# Nanobody mutations at a helix and strand of an FkbM family methyltransferase

This site on a Eubacteriales FkbM family methyltransferase posed a mixed chemical problem: a binder had to satisfy polar backbone groups while accommodating both aliphatic and charged side chains. All structures and binding outcomes were computed, not measured.

Target sequence: MCDDGEIVVPVATIDEIVEKENPKVTMIKMDIEGSELEALKGAKKTIQRNKPKLAICIYHKPEDMLEIPLYIKSLVPEYKLYVRHHSNSNVETVLYAVRP

Starting nanobody: QVQLQESGGGLVQAGGSLRLSCAASGSISSFDEMGWYRQAPGKQRELVAVIRGGSTKYADSVKGRFTISRDNAKNTVYLQMDSLRPEDTAVYYCNALREGMITFEYWGQGTQVTVSS

In silico complex, binder last:
């Protein structure tokens, strides 16, 4: 899930992108080197409306392990949250959110 | 904005054939996956077939009878339905996914297929 690839910083928020076409959003993946919480704030409306599956890297900043799950639950209290370490490394920690 | 438009549905006798088409319009140049789902009255929508990068997958109930294909230049997906049975009666929906950091999912409005015995 989390890649070692090039960092991509969005020019517009997810909410801004979605507003233009109003498509169904089924999944959001984030591996943006510590900008995950800020990007999630820019996806507030999309997350509340579509309740997509989320796959968010949470190992880039120490505070993300606490703040990101709390923020996601504040948007959609019914989300089930799972934390998973991918591969044999502890540094690839991903938070998954799915609807029950 | 992106729209999916199905065509080719209708009434056909058991053992017959139909070919469904789904054309995508709008500003999107390609999809990572396209497919067909169906929903009979009172039942949940179920996968019929998907195509992704030349690979295909079919529901067990349609294997050997249905063939999915796509024309990337026309942004169109097809479902060739042969040896039709009354249990194939359903509304058939076109589905497309555009993947990236955000996965967008699009649905057509559906086309009715009715197979009479």

Numbering is sequential along each chain, not by antibody convention. In the starting design, the first reference, binder CDR3 residues Met101, Thr103 and Glu105 formed backbone hydrogen bonds along the target strand from Lys24 to Lys29. Each candidate derived from the current reference and replaced it only if predicted to bind better.

## 1. Leu97Arg

In predicted binding, Leu97Arg left the binder on par with the reference. Neither residue at this CDR3 position made steady target contact, but the pose shifted: the backbone bond to target Lys29 passed from binder Met101 to Thr103, which released target Thr26.

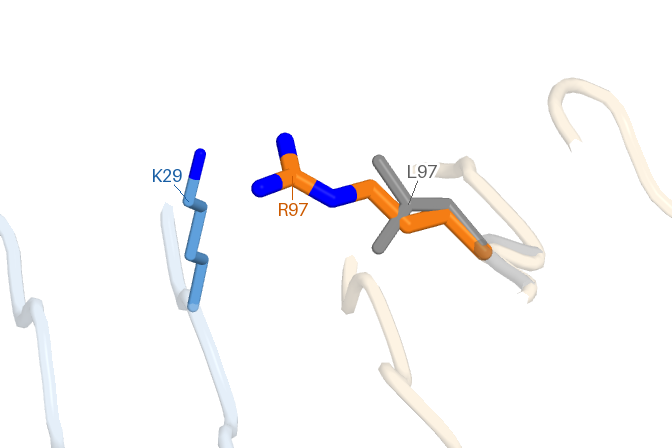
Leu97Arg and target Lys29, with the old binder superposed on the new pose (old side chain gray, new orange, target blue). The close-ups each come from a single predicted structure, whose polar contacts are dashed; some don't hold up in repeat predictions, and the text doesn't count them.

## 2. Thr103Leu

Relative to the reference, Thr103Leu was predicted to disfavor complex formation. Threonine had paired with the backbone of target Thr26 and Met27 and packed against Met27; the candidate could not be placed reliably. The strand preference of β-branched threonine may have supported that pairing.

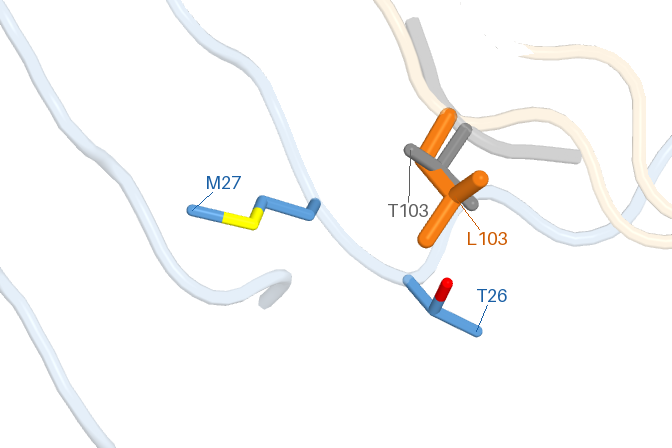
Thr103Leu with target Thr26 and Met27.

## 3. Ser27Ala

Against the reference, Ser27Ala tied on predicted affinity. Neither CDR1 residue engaged the target steadily. Elsewhere, binder Gln1 gained packing against target Glu21, while binder Thr103 lost its packing against target Met27.

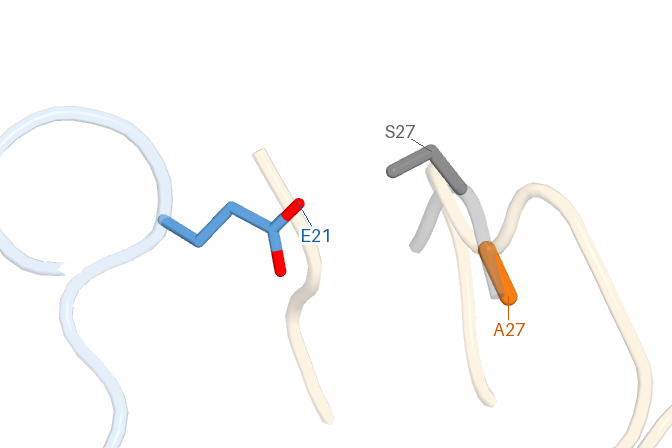
Ser27Ala with target Glu21.

## 4. Met101Ile and Tyr106Gly

In modelled binding, Met101Ile with Tyr106Gly made the binder inferior to the reference. Methionine had bonded to the backbone of target Lys29, and tyrosine had rested on target Pro23. No dependable pose emerged. Losing the ring may have mattered, but neither mutation was isolated.

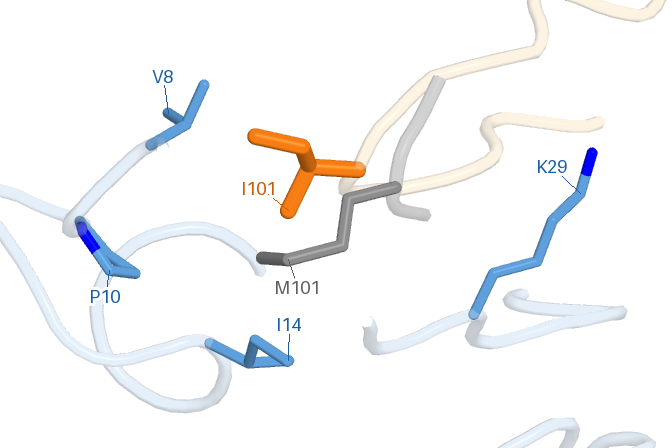
Met101Ile superposed on the earlier pose, with target Ile14 and Lys29.

## 5. Met101Phe and Phe104Met

Met101Phe with Phe104Met seemed to leave predicted complex formation unaffected. The original residues had bonded to target Lys29 and covered target Pro23 and Val25, respectively. Both replacements were hydrophobic, but an uncertain pose left the tie unexplained.

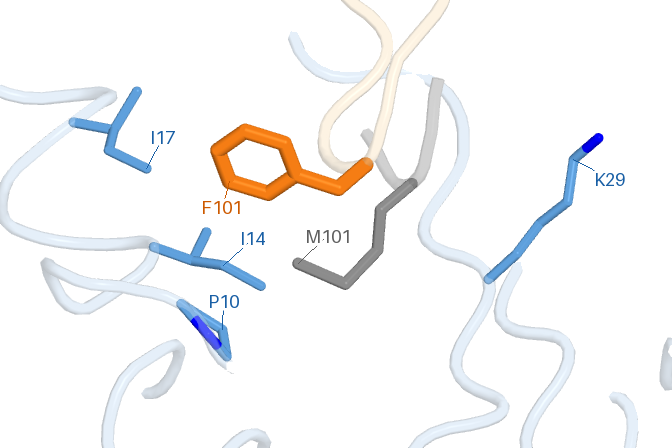
Met101Phe superposed on the earlier pose, with target Ile14, Ile17 and Lys29.

## 6. Thr103Phe and Glu105Tyr

Against the reference, Thr103Phe with Glu105Tyr lost on predicted affinity. Both positions had paired with the target strand, at Thr26 and Met27 and at Lys24, respectively. The candidate's placement was unresolved; the bulky rings may together have disturbed this pairing.

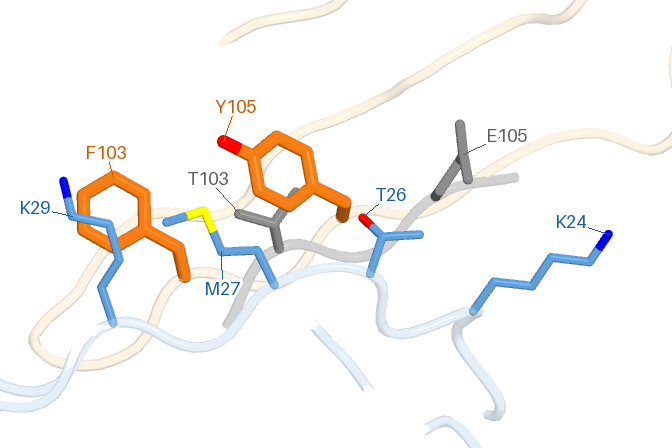
Thr103Phe and Glu105Tyr with target Lys24, Thr26 and Met27.

## 7. Phe104Asp

In computed binding, Phe104Asp made the binder inferior to the reference. Phenylalanine had lain against target Pro23 and Val25, and no reliable pose followed its replacement. Aspartate holds its charge near the backbone and perhaps offered this patch too little nonpolar surface.

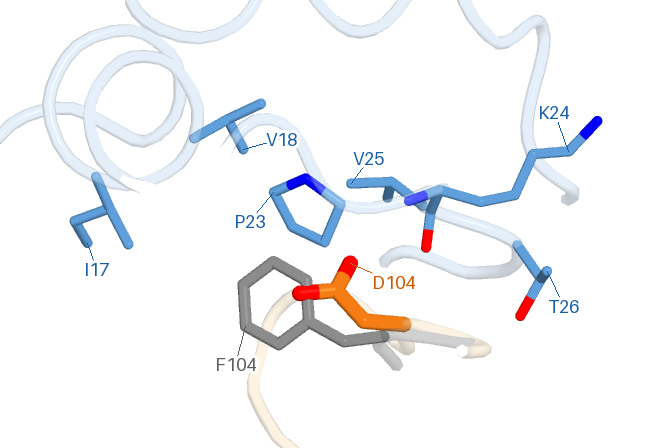
Phe104Asp superposed on the earlier pose, with target Pro23 and Val25.

## 8. Ile102His

Relative to the reference, Ile102His was expected to disfavor complex formation. Isoleucine had bridged target Ile14 in the helix and Val25 in the strand. The new pose was uncertain, but a polar imidazole plausibly suited this aliphatic surface poorly.

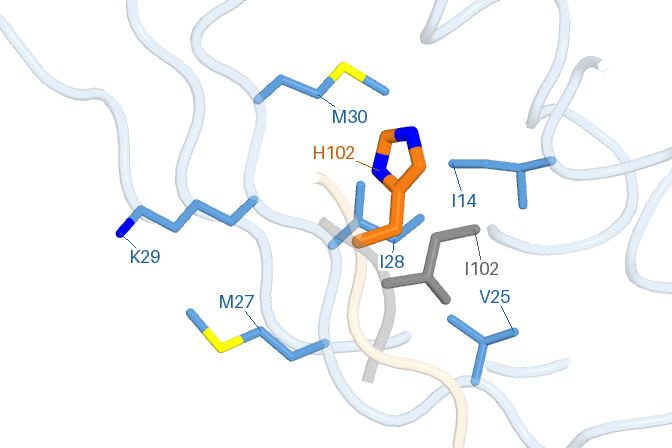
Ile102His with target Ile14, Val25 and Ile28.

## 9. Gly100Ile

Against the reference, Gly100Ile lost on modelled affinity. This CDR3 glycine had only grazed target Lys29, and the candidate lacked a trustworthy pose. Glycine may have allowed a loop conformation that isoleucine resisted.

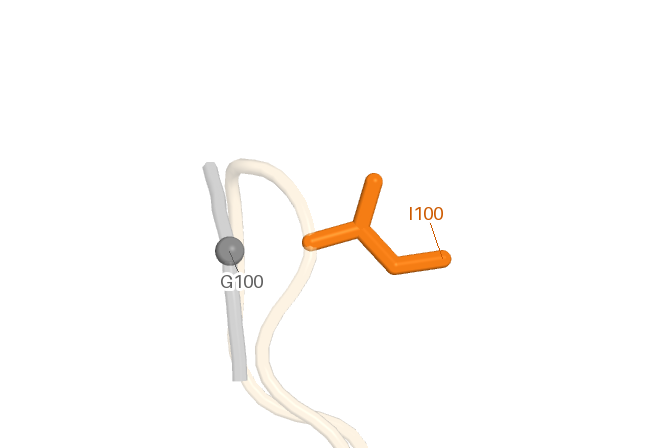
Gly100Ile superposed on the earlier pose, with no target residue near enough to draw.

## 10. Glu105Tyr

In predicted binding, Glu105Tyr alone made the binder inferior to the reference. Glutamate had bonded to the backbone of target Lys24 and packed against Lys24 and Thr26. No clear pose remained; removing negative charge beside a lysine may have contributed.

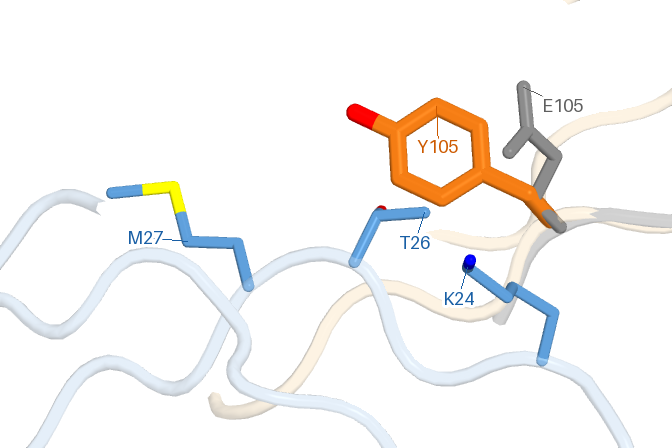
Glu105Tyr superposed on the earlier pose, with target Lys24, Thr26 and Met27.

## 11. Phe104Glu

Phe104Glu was predicted to favor complex formation, and the candidate became the reference. Glutamate kept the contact with target Pro23 but not Val25, while binder Ile102 gained packing against target Ile28. Because aspartate had fared worse, charge alone was an unlikely cause. The extra methylene may have preserved packing while carrying the carboxylate toward solvent.

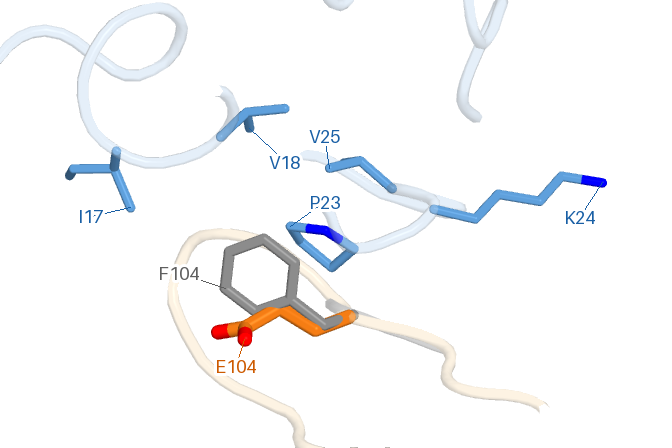
Phe104Glu with target Val18, Pro23 and Val25.

## 12. Glu105Arg

Against the new reference, Glu105Arg lost on computed affinity. Arginine retained the backbone bond to target Lys24 but gave up packing against target Thr26. As with tyrosine, a larger, nonacidic side chain apparently fitted less well beside the lysine.

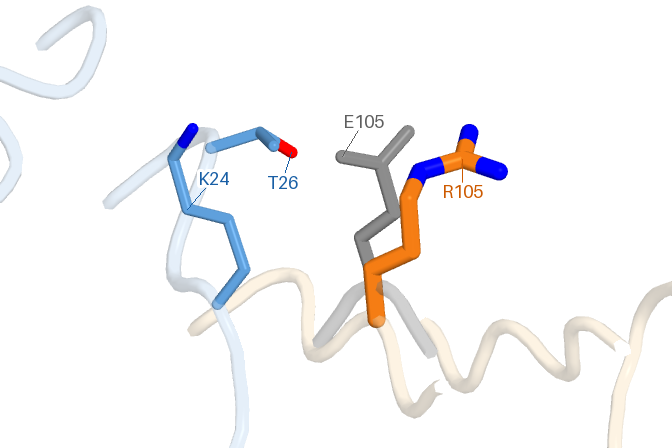
Glu105Arg with target Lys24 and Thr26.

## 13. Ser27Thr and Ile28Glu

In modelled binding, Ser27Thr with Ile28Glu made the binder superior to the reference, and both were carried forward. Serine had only brushed target Glu21, and neither new CDR1 residue made persistent contact. Binder Gln1 gained packing against target Asn22, while binder Glu104 approached the like-charged target Glu21. These contacts did not clearly explain the gain, and neither mutation could be credited alone.

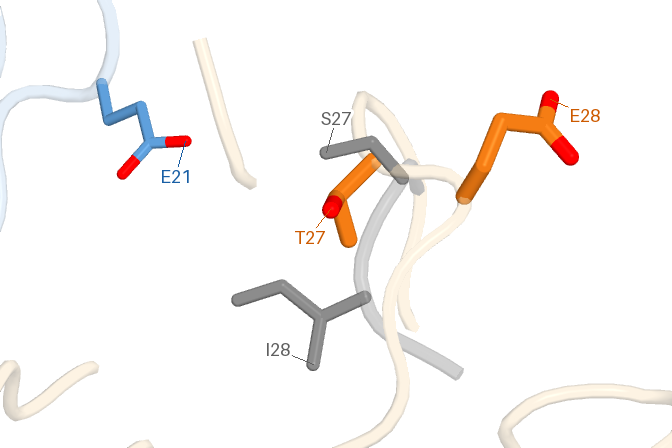
Ser27Thr and Ile28Glu with target Glu21.

## 14. Tyr106Trp

Relative to the reference, Tyr106Trp was computed to favor complex formation and was retained. Tyrosine had hydrogen-bonded to target Glu21 and rested on Pro23. Tryptophan bonded to the Glu21 backbone and packed against both residues.

The larger indole may also have settled neighboring binder segments. Framework residues Gln1 and Val2 gained backbone bonds to target Lys20 and Glu21, respectively, and binder Thr27 gained a hydrogen bond to target Glu21.

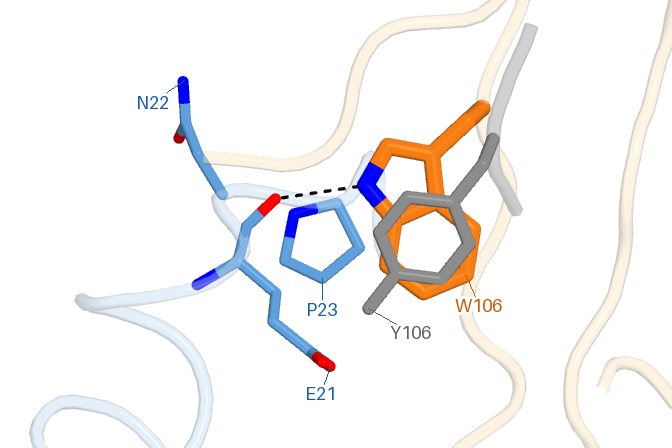
Tyr106Trp with target Glu21, Asn22 and Pro23.

## 15. Ile102Val and Glu105Asp

Against the updated reference, Ile102Val with Glu105Asp lost on predicted affinity. Valine still touched target Ile14 and Val25 but no longer reached target Ile28. Aspartate kept glutamate's contacts and added packing against target Lys24. Reduced hydrophobic reach was a plausible cause, although the mutations were not separated.

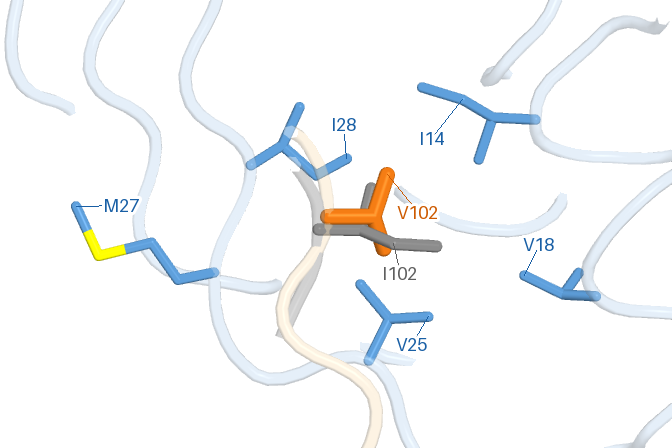
Ile102Val with target Ile14, Val25 and Ile28.

## 16. Glu33Arg

In computed binding, Glu33Arg left the binder on par with the reference and was not kept. Neither CDR1 residue contacted the target consistently, which probably made the charge reversal tolerable.

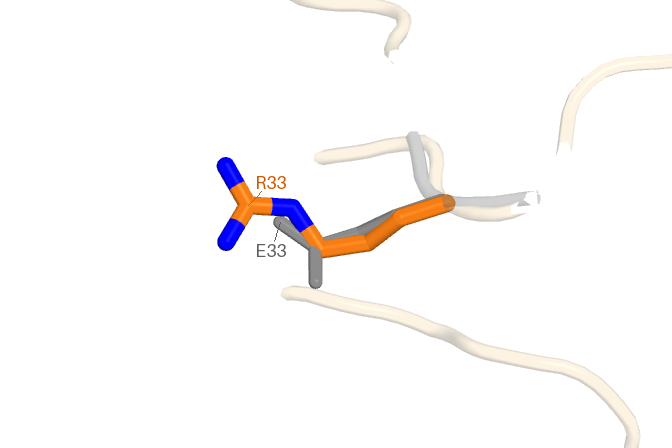
Glu33Arg, with no target residue near enough to draw.

## 17. Met101Asn

Met101Asn seemed to leave modelled complex formation unaffected, so methionine remained. Asparagine lost the packing against target Ile14 but preserved the backbone bond to target Lys29, suggesting that the main chain mattered more here.

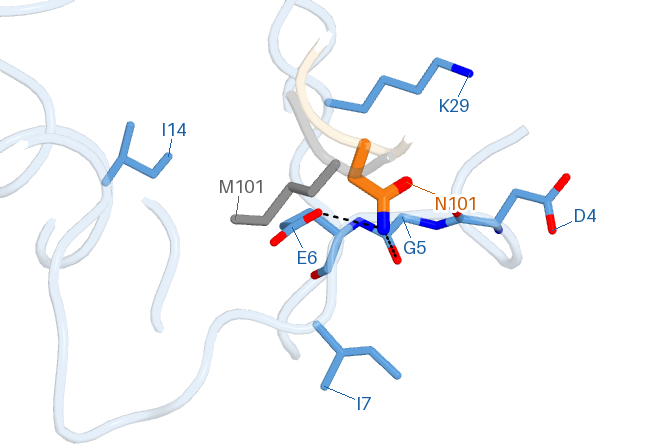
Met101Asn with target Ile7, Ile14 and Lys29.

## Final design and site preferences

The best design carried Ser27Thr, Ile28Glu, Phe104Glu and Tyr106Trp. It was predicted to bind far better than the start, with a confidently modelled interface that included a salt bridge from binder Arg98 to target Glu21.

Final sequence: QVQLQESGGGLVQAGGSLRLSCAASGTESSFDEMGWYRQAPGKQRELVAVIRGGSTKYADSVKGRFTISRDNAKNTVYLQMDSLRPEDTAVYYCNALREGMITEEWWGQGTQVTVSS

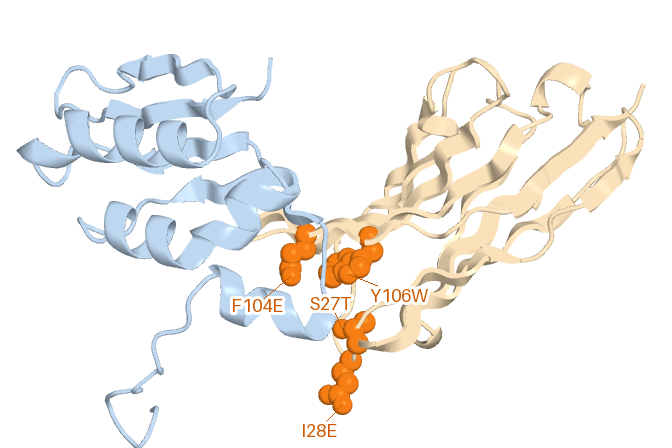
The final complex, with the target pale blue, the binder pale orange and mutated side chains as orange spheres.

The predictions favored a CDR3 whose backbone paired with the target strand through binder positions 101, 103 and 105. Position 101 accepted methionine or asparagine, whereas threonine was preferred at 103 and glutamate at 105. Isoleucine at binder position 102 spanned target Ile14, Val25 and Ile28. Around target Pro23, glutamate was favored at binder position 104 and tryptophan at 106, with the binder's N-terminus, Thr27 and Arg98 gathered around target Glu21.

On the binder, the predictions argued against isoleucine in place of Gly100, histidine at 102, leucine at 103, the short aspartate at 104, and large aromatic or positive side chains at 105.